The target is a DUF1036 domain-containing protein from Succinivibrionaceae.

Target sequence: MRQLIYGAVAALLMTSFMASAQATVRIDIKNDSTEDCSVALNARIDHTKWLTVGWYVYAAGEEAPIILDEVNDIRAVYLYHDCSLKVGENDETKRAWVKVNRKFSDTVPMDGQEGYEEVTFIRLQQSQYVIPSF

Starting nanobody, numbered sequentially along the chain: EVQLVESGGGLVQPGGSLRLSCAASGRTDDTLLYGWFRQAPGKGRELVASIVTSSDNTYYPDSVEGRFTISRDNAKRMVYLQMNSLRAEDTAVYYCAASRKISSEESYDYWGQGTQVTVSS

All structures and binding outcomes here come from prediction rather than measurement.

Problem: How does mutating Ile102 to Leu, in the binder's CDR3 loop, affect binding?

Solution: It is predicted to outperform the starting design. Leucine keeps the packing against target Trp55, Tyr80 and Glu117 and the backbone hydrogen bonds to Asp82 and Asn101, but loses touch with Val100. These contacts don't explain the gain. This candidate becomes the baseline.

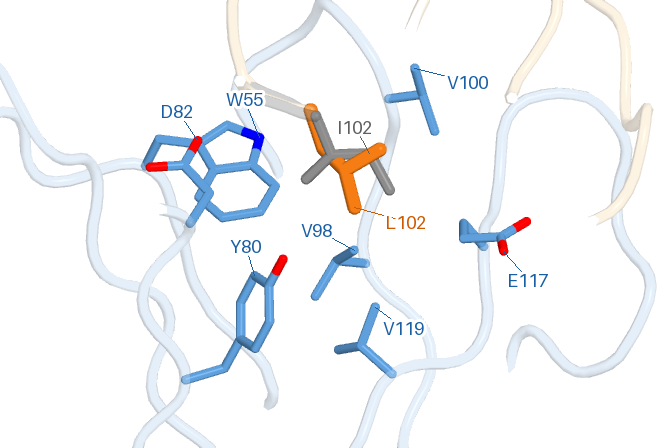
Ile102 to Leu, with the old side chain gray, the new one orange, and target residues including Trp55 and Tyr80 blue. Here and below, any dashes link polar atoms that lie close in one sampled model; the description keeps to bonds found in a majority of the models.

Problem: Do Leu33 to Phe (CDR1), Ser50 to Asn (CDR2), and Lys101 to Arg with Glu105 to Val (CDR3) together improve or spoil binding?

Solution: They spoil predicted binding badly. In the baseline, Leu33 rests on target Val100, Ser50 hydrogen-bonds to target Asn101, and Lys101 forms a salt bridge with target Glu35. The candidate cannot be placed reliably, and no single mutation can be blamed.

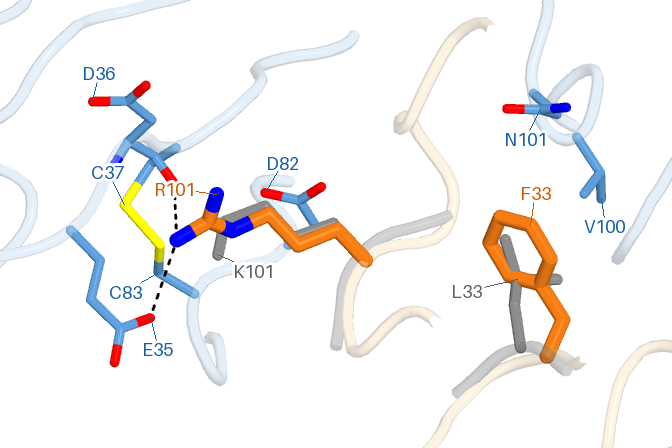
Lys101 to Arg and Leu33 to Phe, with target Glu35, Asp82 and Val100.

Problem: What is the outcome of Glu105 to Pro in CDR3?

Solution: Predicted binding is essentially unchanged. Glutamate only grazes target Asn101, Arg102 and Lys103. Proline settles against Asn101, and binder Ser103 gains a backbone hydrogen bond to target Arg102, with no evident benefit. The baseline stays.

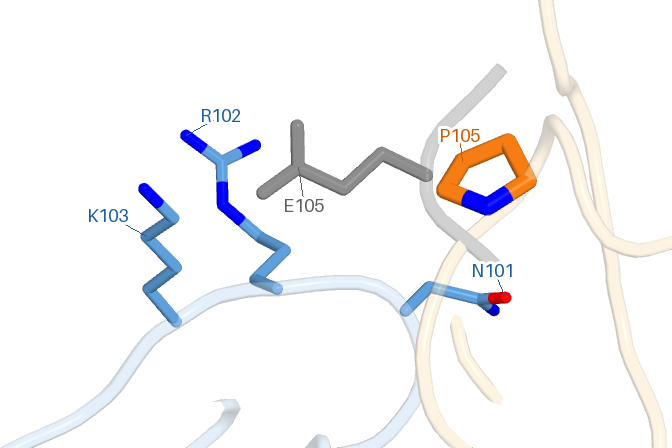
Glu105 to Pro, with target Asn101, Arg102 and Lys103.

Problem: Does Leu102 to Tyr make a stronger or weaker binder?

Solution: Much weaker, by prediction, with no dependable bound structure. Leucine fits against target Trp55, Tyr80 and Glu117, where a long, rigid aromatic side chain may lack room.

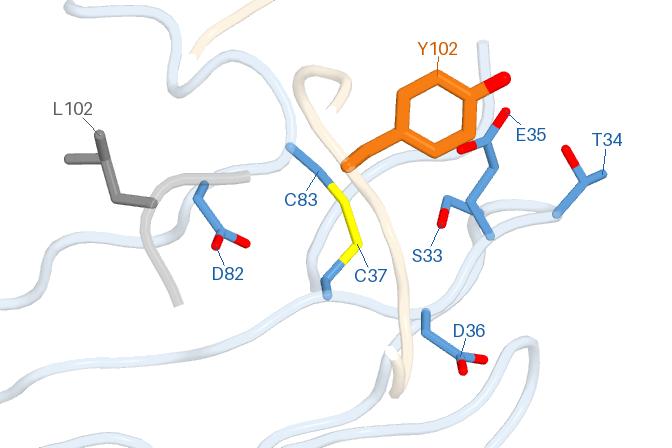
Leu102 to Tyr overlaid on the baseline pose, with target Glu35, Asp36 and Asp82.

Problem: A colleague thinks Tyr59 to His (CDR2) with Ser103 to Arg (CDR3) weakens binding. Is that so?

Solution: Yes, predicted binding falls sharply. Tyr59 lies against target Gly115, while Ser103 touches target Trp55 and hydrogen-bonds to Ser38 and Asp82. Arginine may crowd that spot, but the new pose is uncertain and either mutation could be responsible.

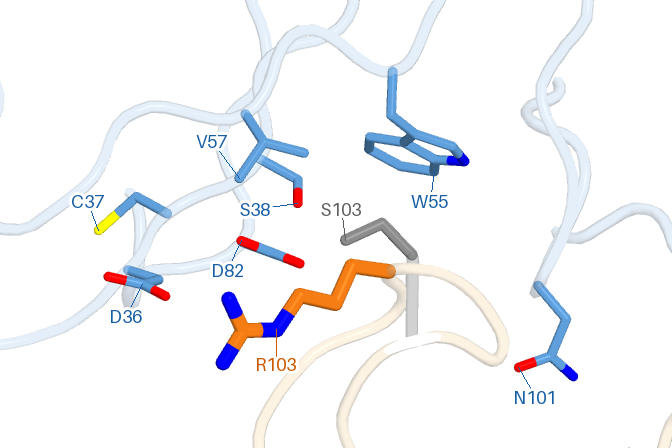
Ser103 to Arg, with target Ser38, Trp55 and Asp82.

Problem: How does Leu33 to Tyr fare alongside Val52 to Lys, Asn57 to Lys and Thr58 to Ala in CDR2?

Solution: It is predicted to fall far below the baseline. Binder Leu33 and Val52 normally cover target Val100, and Asn57 hydrogen-bonds to target Tyr116 and Glu117. Added bulk and charge may disrupt this patch, though there is no trustworthy pose to check.

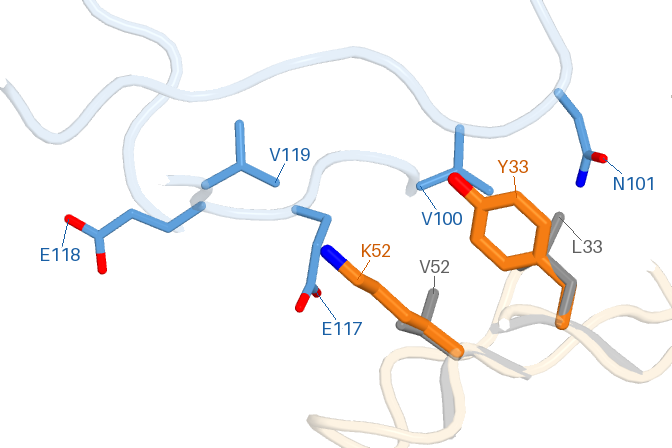
Leu33 to Tyr and Val52 to Lys overlaid on the baseline pose, with target Val100 and Glu117.

Problem: Do Leu33 to Val, Ser50 to Leu, Glu105 to Pro and Glu106 to Gly together help or hurt?

Solution: They help predicted binding greatly. Val33 still meets target Val100, and Leu50 trades serine's hydrogen bond for packing against target Val100 and Asn101, plausibly burying more nonpolar surface. Pro105 also meets Asn101, while position 106 still has no steady contact.

Elsewhere, binder Thr58 gains a backbone hydrogen bond with target Gly115, and Tyr59 reaches target Arg102, though framework Leu47 leaves target Asn101. No mutation can claim sole credit, and all four enter the baseline.

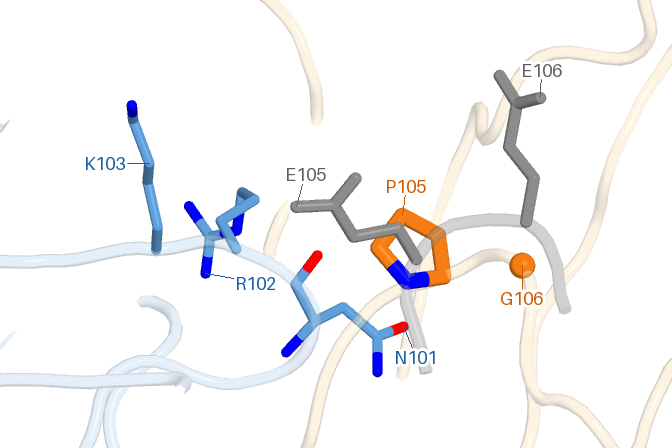
Glu105 to Pro and Glu106 to Gly, with target Asn101, Arg102 and Lys103.

Problem: What comes of Ser103 to Gly with Ser104 to Phe in CDR3?

Solution: Improved predicted binding. Gly103 gives up serine's side-chain hydrogen bonds, but its backbone bonds to target Asp82 and Asn101. Where Ser104 only brushes the target, Phe104 lies against target Trp55, Asn101, Arg102 and Lys103, and its backbone bonds to Ser38. Filling this surface may outweigh the lost bonds. Both mutations are kept.

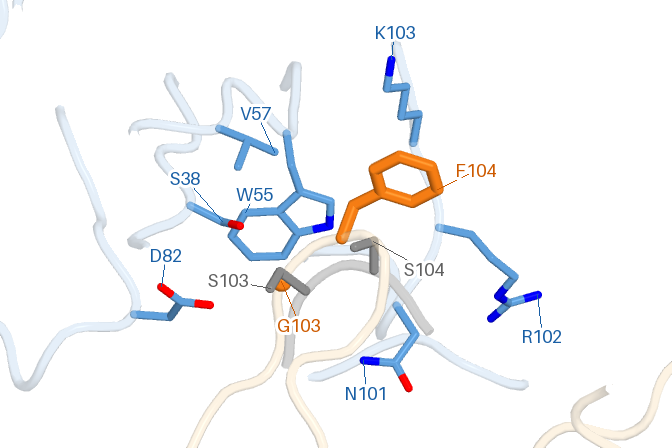
Ser103 to Gly and Ser104 to Phe, with target Ser38, Trp55 and Asp82.

Problem: Is the Phe104 to Tyr candidate stronger or weaker than the baseline?

Solution: Neither, as it is predicted to be about on par. The ring keeps the same contacts, including target Trp55, and the hydroxyl appears to add nothing. Phenylalanine stays.

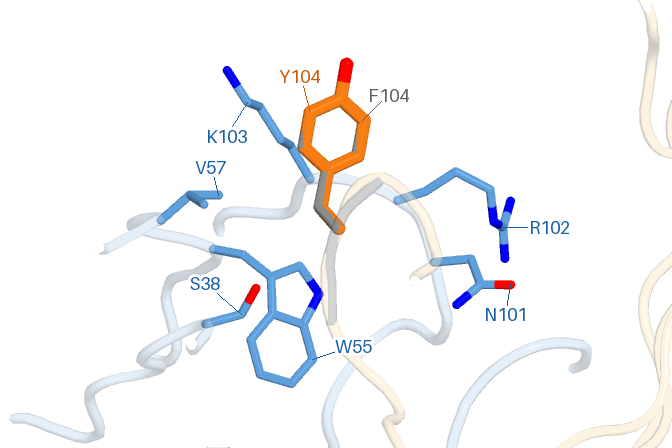
Phe104 to Tyr, with target Trp55, Arg102 and Lys103.

Problem: Is a colleague correct to expect poorer binding from Tyr59 to Ile with Tyr108 to Phe?

Solution: Yes, the predicted loss is large. Ile59 contacts target Val100 and Gly115 instead of Arg102, and binder Thr58 loses its backbone bond to Gly115. In CDR3, Phe108 lacks tyrosine's hydroxyl and loses the hydrogen bond to target Asn101. This candidate cannot separate the two effects.

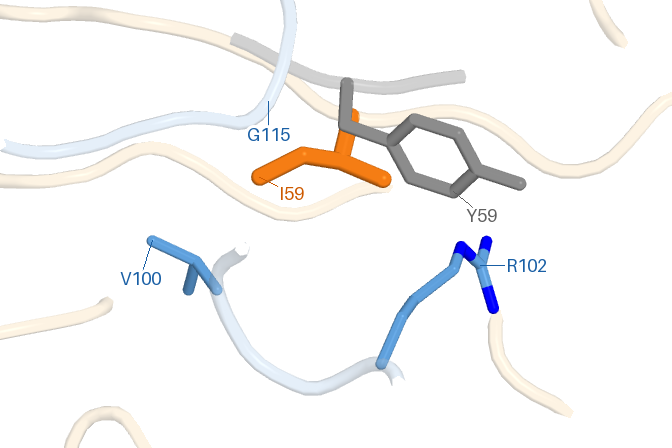
Tyr59 to Ile, with target Val100, Arg102 and Gly115.

Problem: How does Leu102 to Ala compare with the baseline?

Solution: It is expected to do far worse, and finds no convincing pose. A methyl group probably cannot span target Trp55, Val100 and Glu117 as leucine does. Together with the tyrosine result, this suggests a site suited to a medium-sized aliphatic side chain.

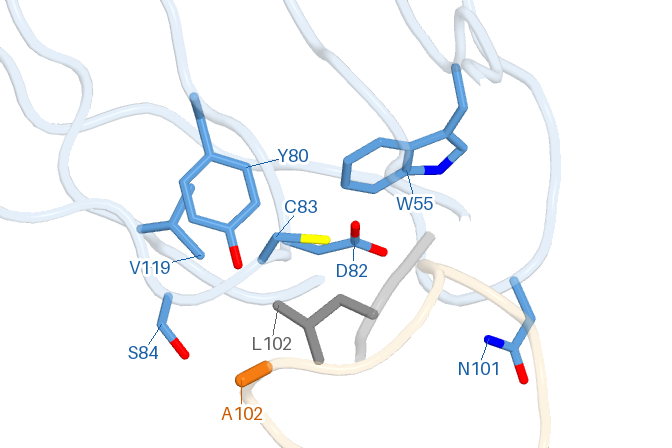
Leu102 to Ala overlaid on the baseline pose, with target Trp55 and Tyr80.

Problem: Do Ser54 to Gly (CDR2) and Gly106 to Asp (CDR3) improve or spoil binding?

Solution: Seemingly neither, in the prediction. Position 54 loses its hydrogen bond to target Glu117, and Asp106 finds no steady partner. That bond may be dispensable, or offset by shifts in CDR3 contacts. Neither mutation is kept.

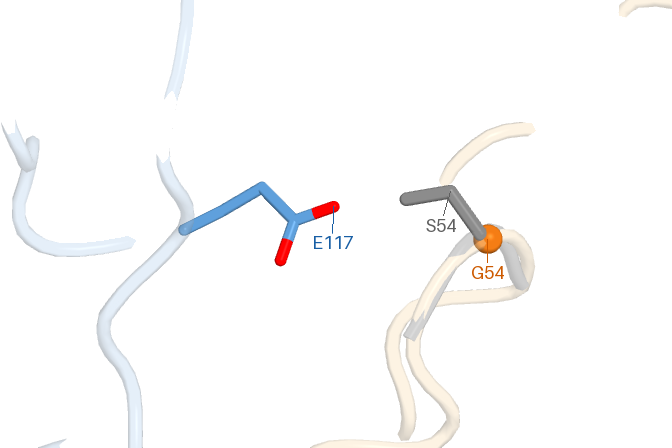
Ser54 to Gly, with target Glu117.

Problem: What is the combined outcome of Leu102 to Gly, Gly103 to Ala, Phe104 to Ser and Pro105 to Ile?

Solution: Severely impaired predicted binding, with no reliable placement. The candidate removes the Leu102 and Phe104 side chains that press against target Trp55. That is a plausible cause, though the other mutations may also reshape the loop.

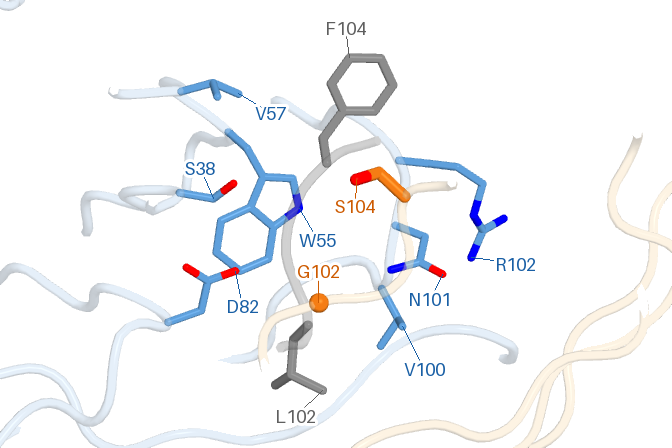
Phe104 to Ser and Leu102 to Gly overlaid on the baseline pose, with target Trp55 and Val100.

Problem: Does Tyr59 to Ile alone strengthen or weaken the binder?

Solution: It greatly weakens predicted binding. Isoleucine again swaps target Arg102 for Val100 and Gly115, and binder Thr58 again loses its backbone bond. This mutation is therefore enough for a large loss even with Tyr108 intact.

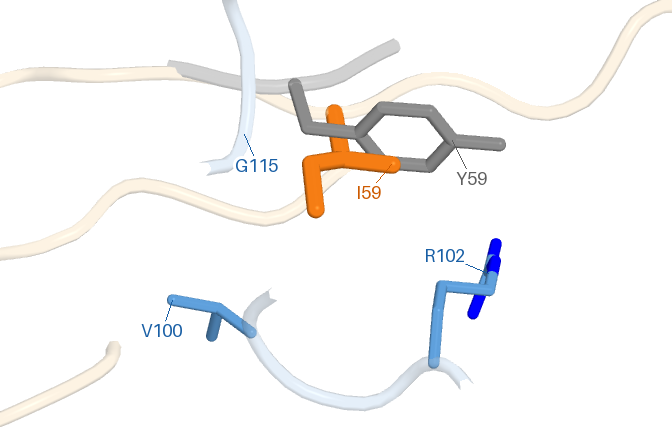
Tyr59 to Ile, with target Val100, Arg102 and Gly115.

Problem: Does Tyr59 to Asn bind more poorly, as a colleague suspects?

Solution: Yes, predicted binding drops, though less than with isoleucine. Asn59 touches target Gly115 instead of Arg102, and binder Lys101 loses packing against target Glu35. Both replacements may miss having a broad ring to lay against the arginine.

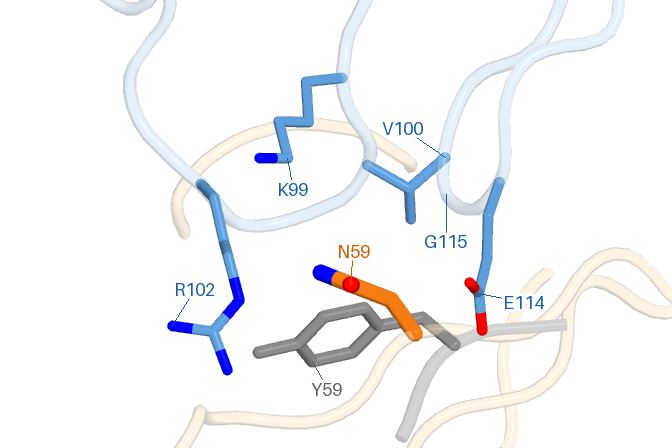
Tyr59 to Asn, with target Arg102, Glu114 and Gly115.

Problem: How do Tyr59 to Trp and Phe104 to Leu together affect the binder?

Solution: The candidate is predicted to outperform the baseline. Tryptophan's larger ring reaches both target Arg102 and Gly115. Leu104 retains phenylalanine's contacts and adds target Val57, while binder Gly103 gains a backbone bond with target Asn101. Either mutation could drive the gain, and both carry forward.

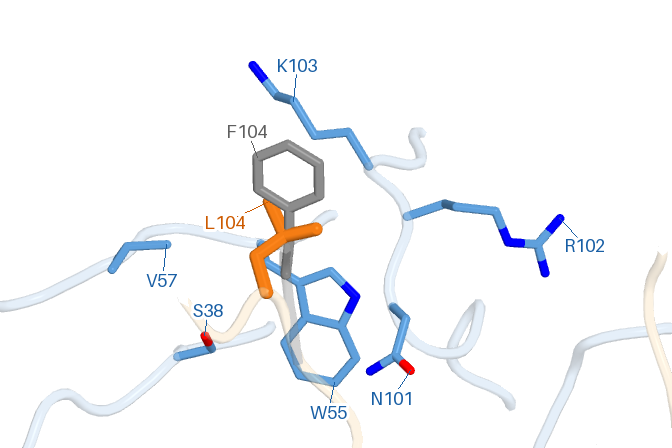
Phe104 to Leu, with target Trp55, Val57 and Asn101.

Problem: Does Leu104 to Ser help or hurt?

Solution: It hurts predicted binding. Serine keeps the backbone bond to target Ser38 but loses all of leucine's packing, and binder Leu102 slips off target Val100. Nonpolar bulk seems to matter here, so leucine stays.

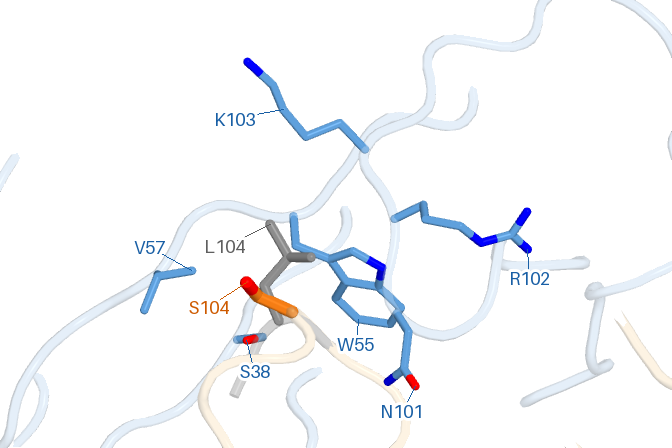
Leu104 to Ser, with target Ser38, Trp55 and Val57.

The best design overall is the candidate that introduces Trp59 and Leu104, and it is predicted to bind far better than the start. It also carries Val33, Leu50, Leu102, Gly103, Pro105 and Gly106.

Final sequence: EVQLVESGGGLVQPGGSLRLSCAASGRTDDTLVYGWFRQAPGKGRELVALIVTSSDNTWYPDSVEGRFTISRDNAKRMVYLQMNSLRAEDTAVYYCAASRKLGLPGSYDYWGQGTQVTVSS

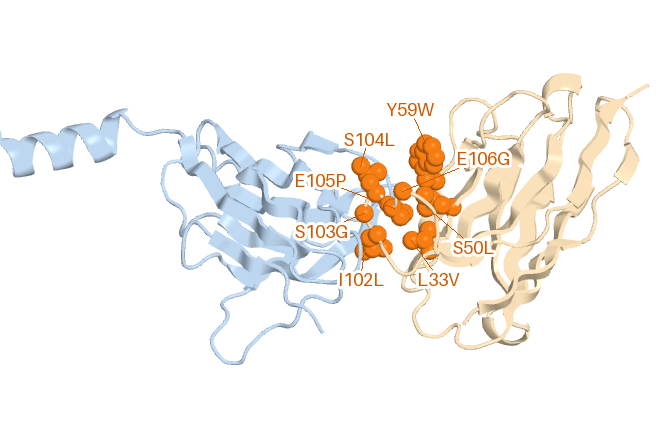
The final complex, with the target pale blue, the binder pale orange, and side chains that differ from the start as orange spheres.

Against this target, the predictions favor a CDR3 that combines hydrophobic packing around target Trp55 with backbone hydrogen bonds to Ser38, Asp82 and Asn101. Binder position 102 does best with leucine, and 104 wants a substantial side chain such as leucine, phenylalanine or tyrosine, with glycine working between them. Position 59 favors a large aromatic ring against target Arg102.

Around these, the best design covers target Val100 with aliphatic residues at binder positions 33, 50 and 52. It also pairs binder Arg100 and Lys101 with target Glu35, and binder Tyr108 with target Asn101, although none of these positions is tested alone.

The predictions argue against alanine or tyrosine at binder position 102, isoleucine or asparagine at 59, and serine at 104. Combinations that place long, positively charged side chains at 52, 57 or 103 also fare poorly, though the individual culprits remain uncertain.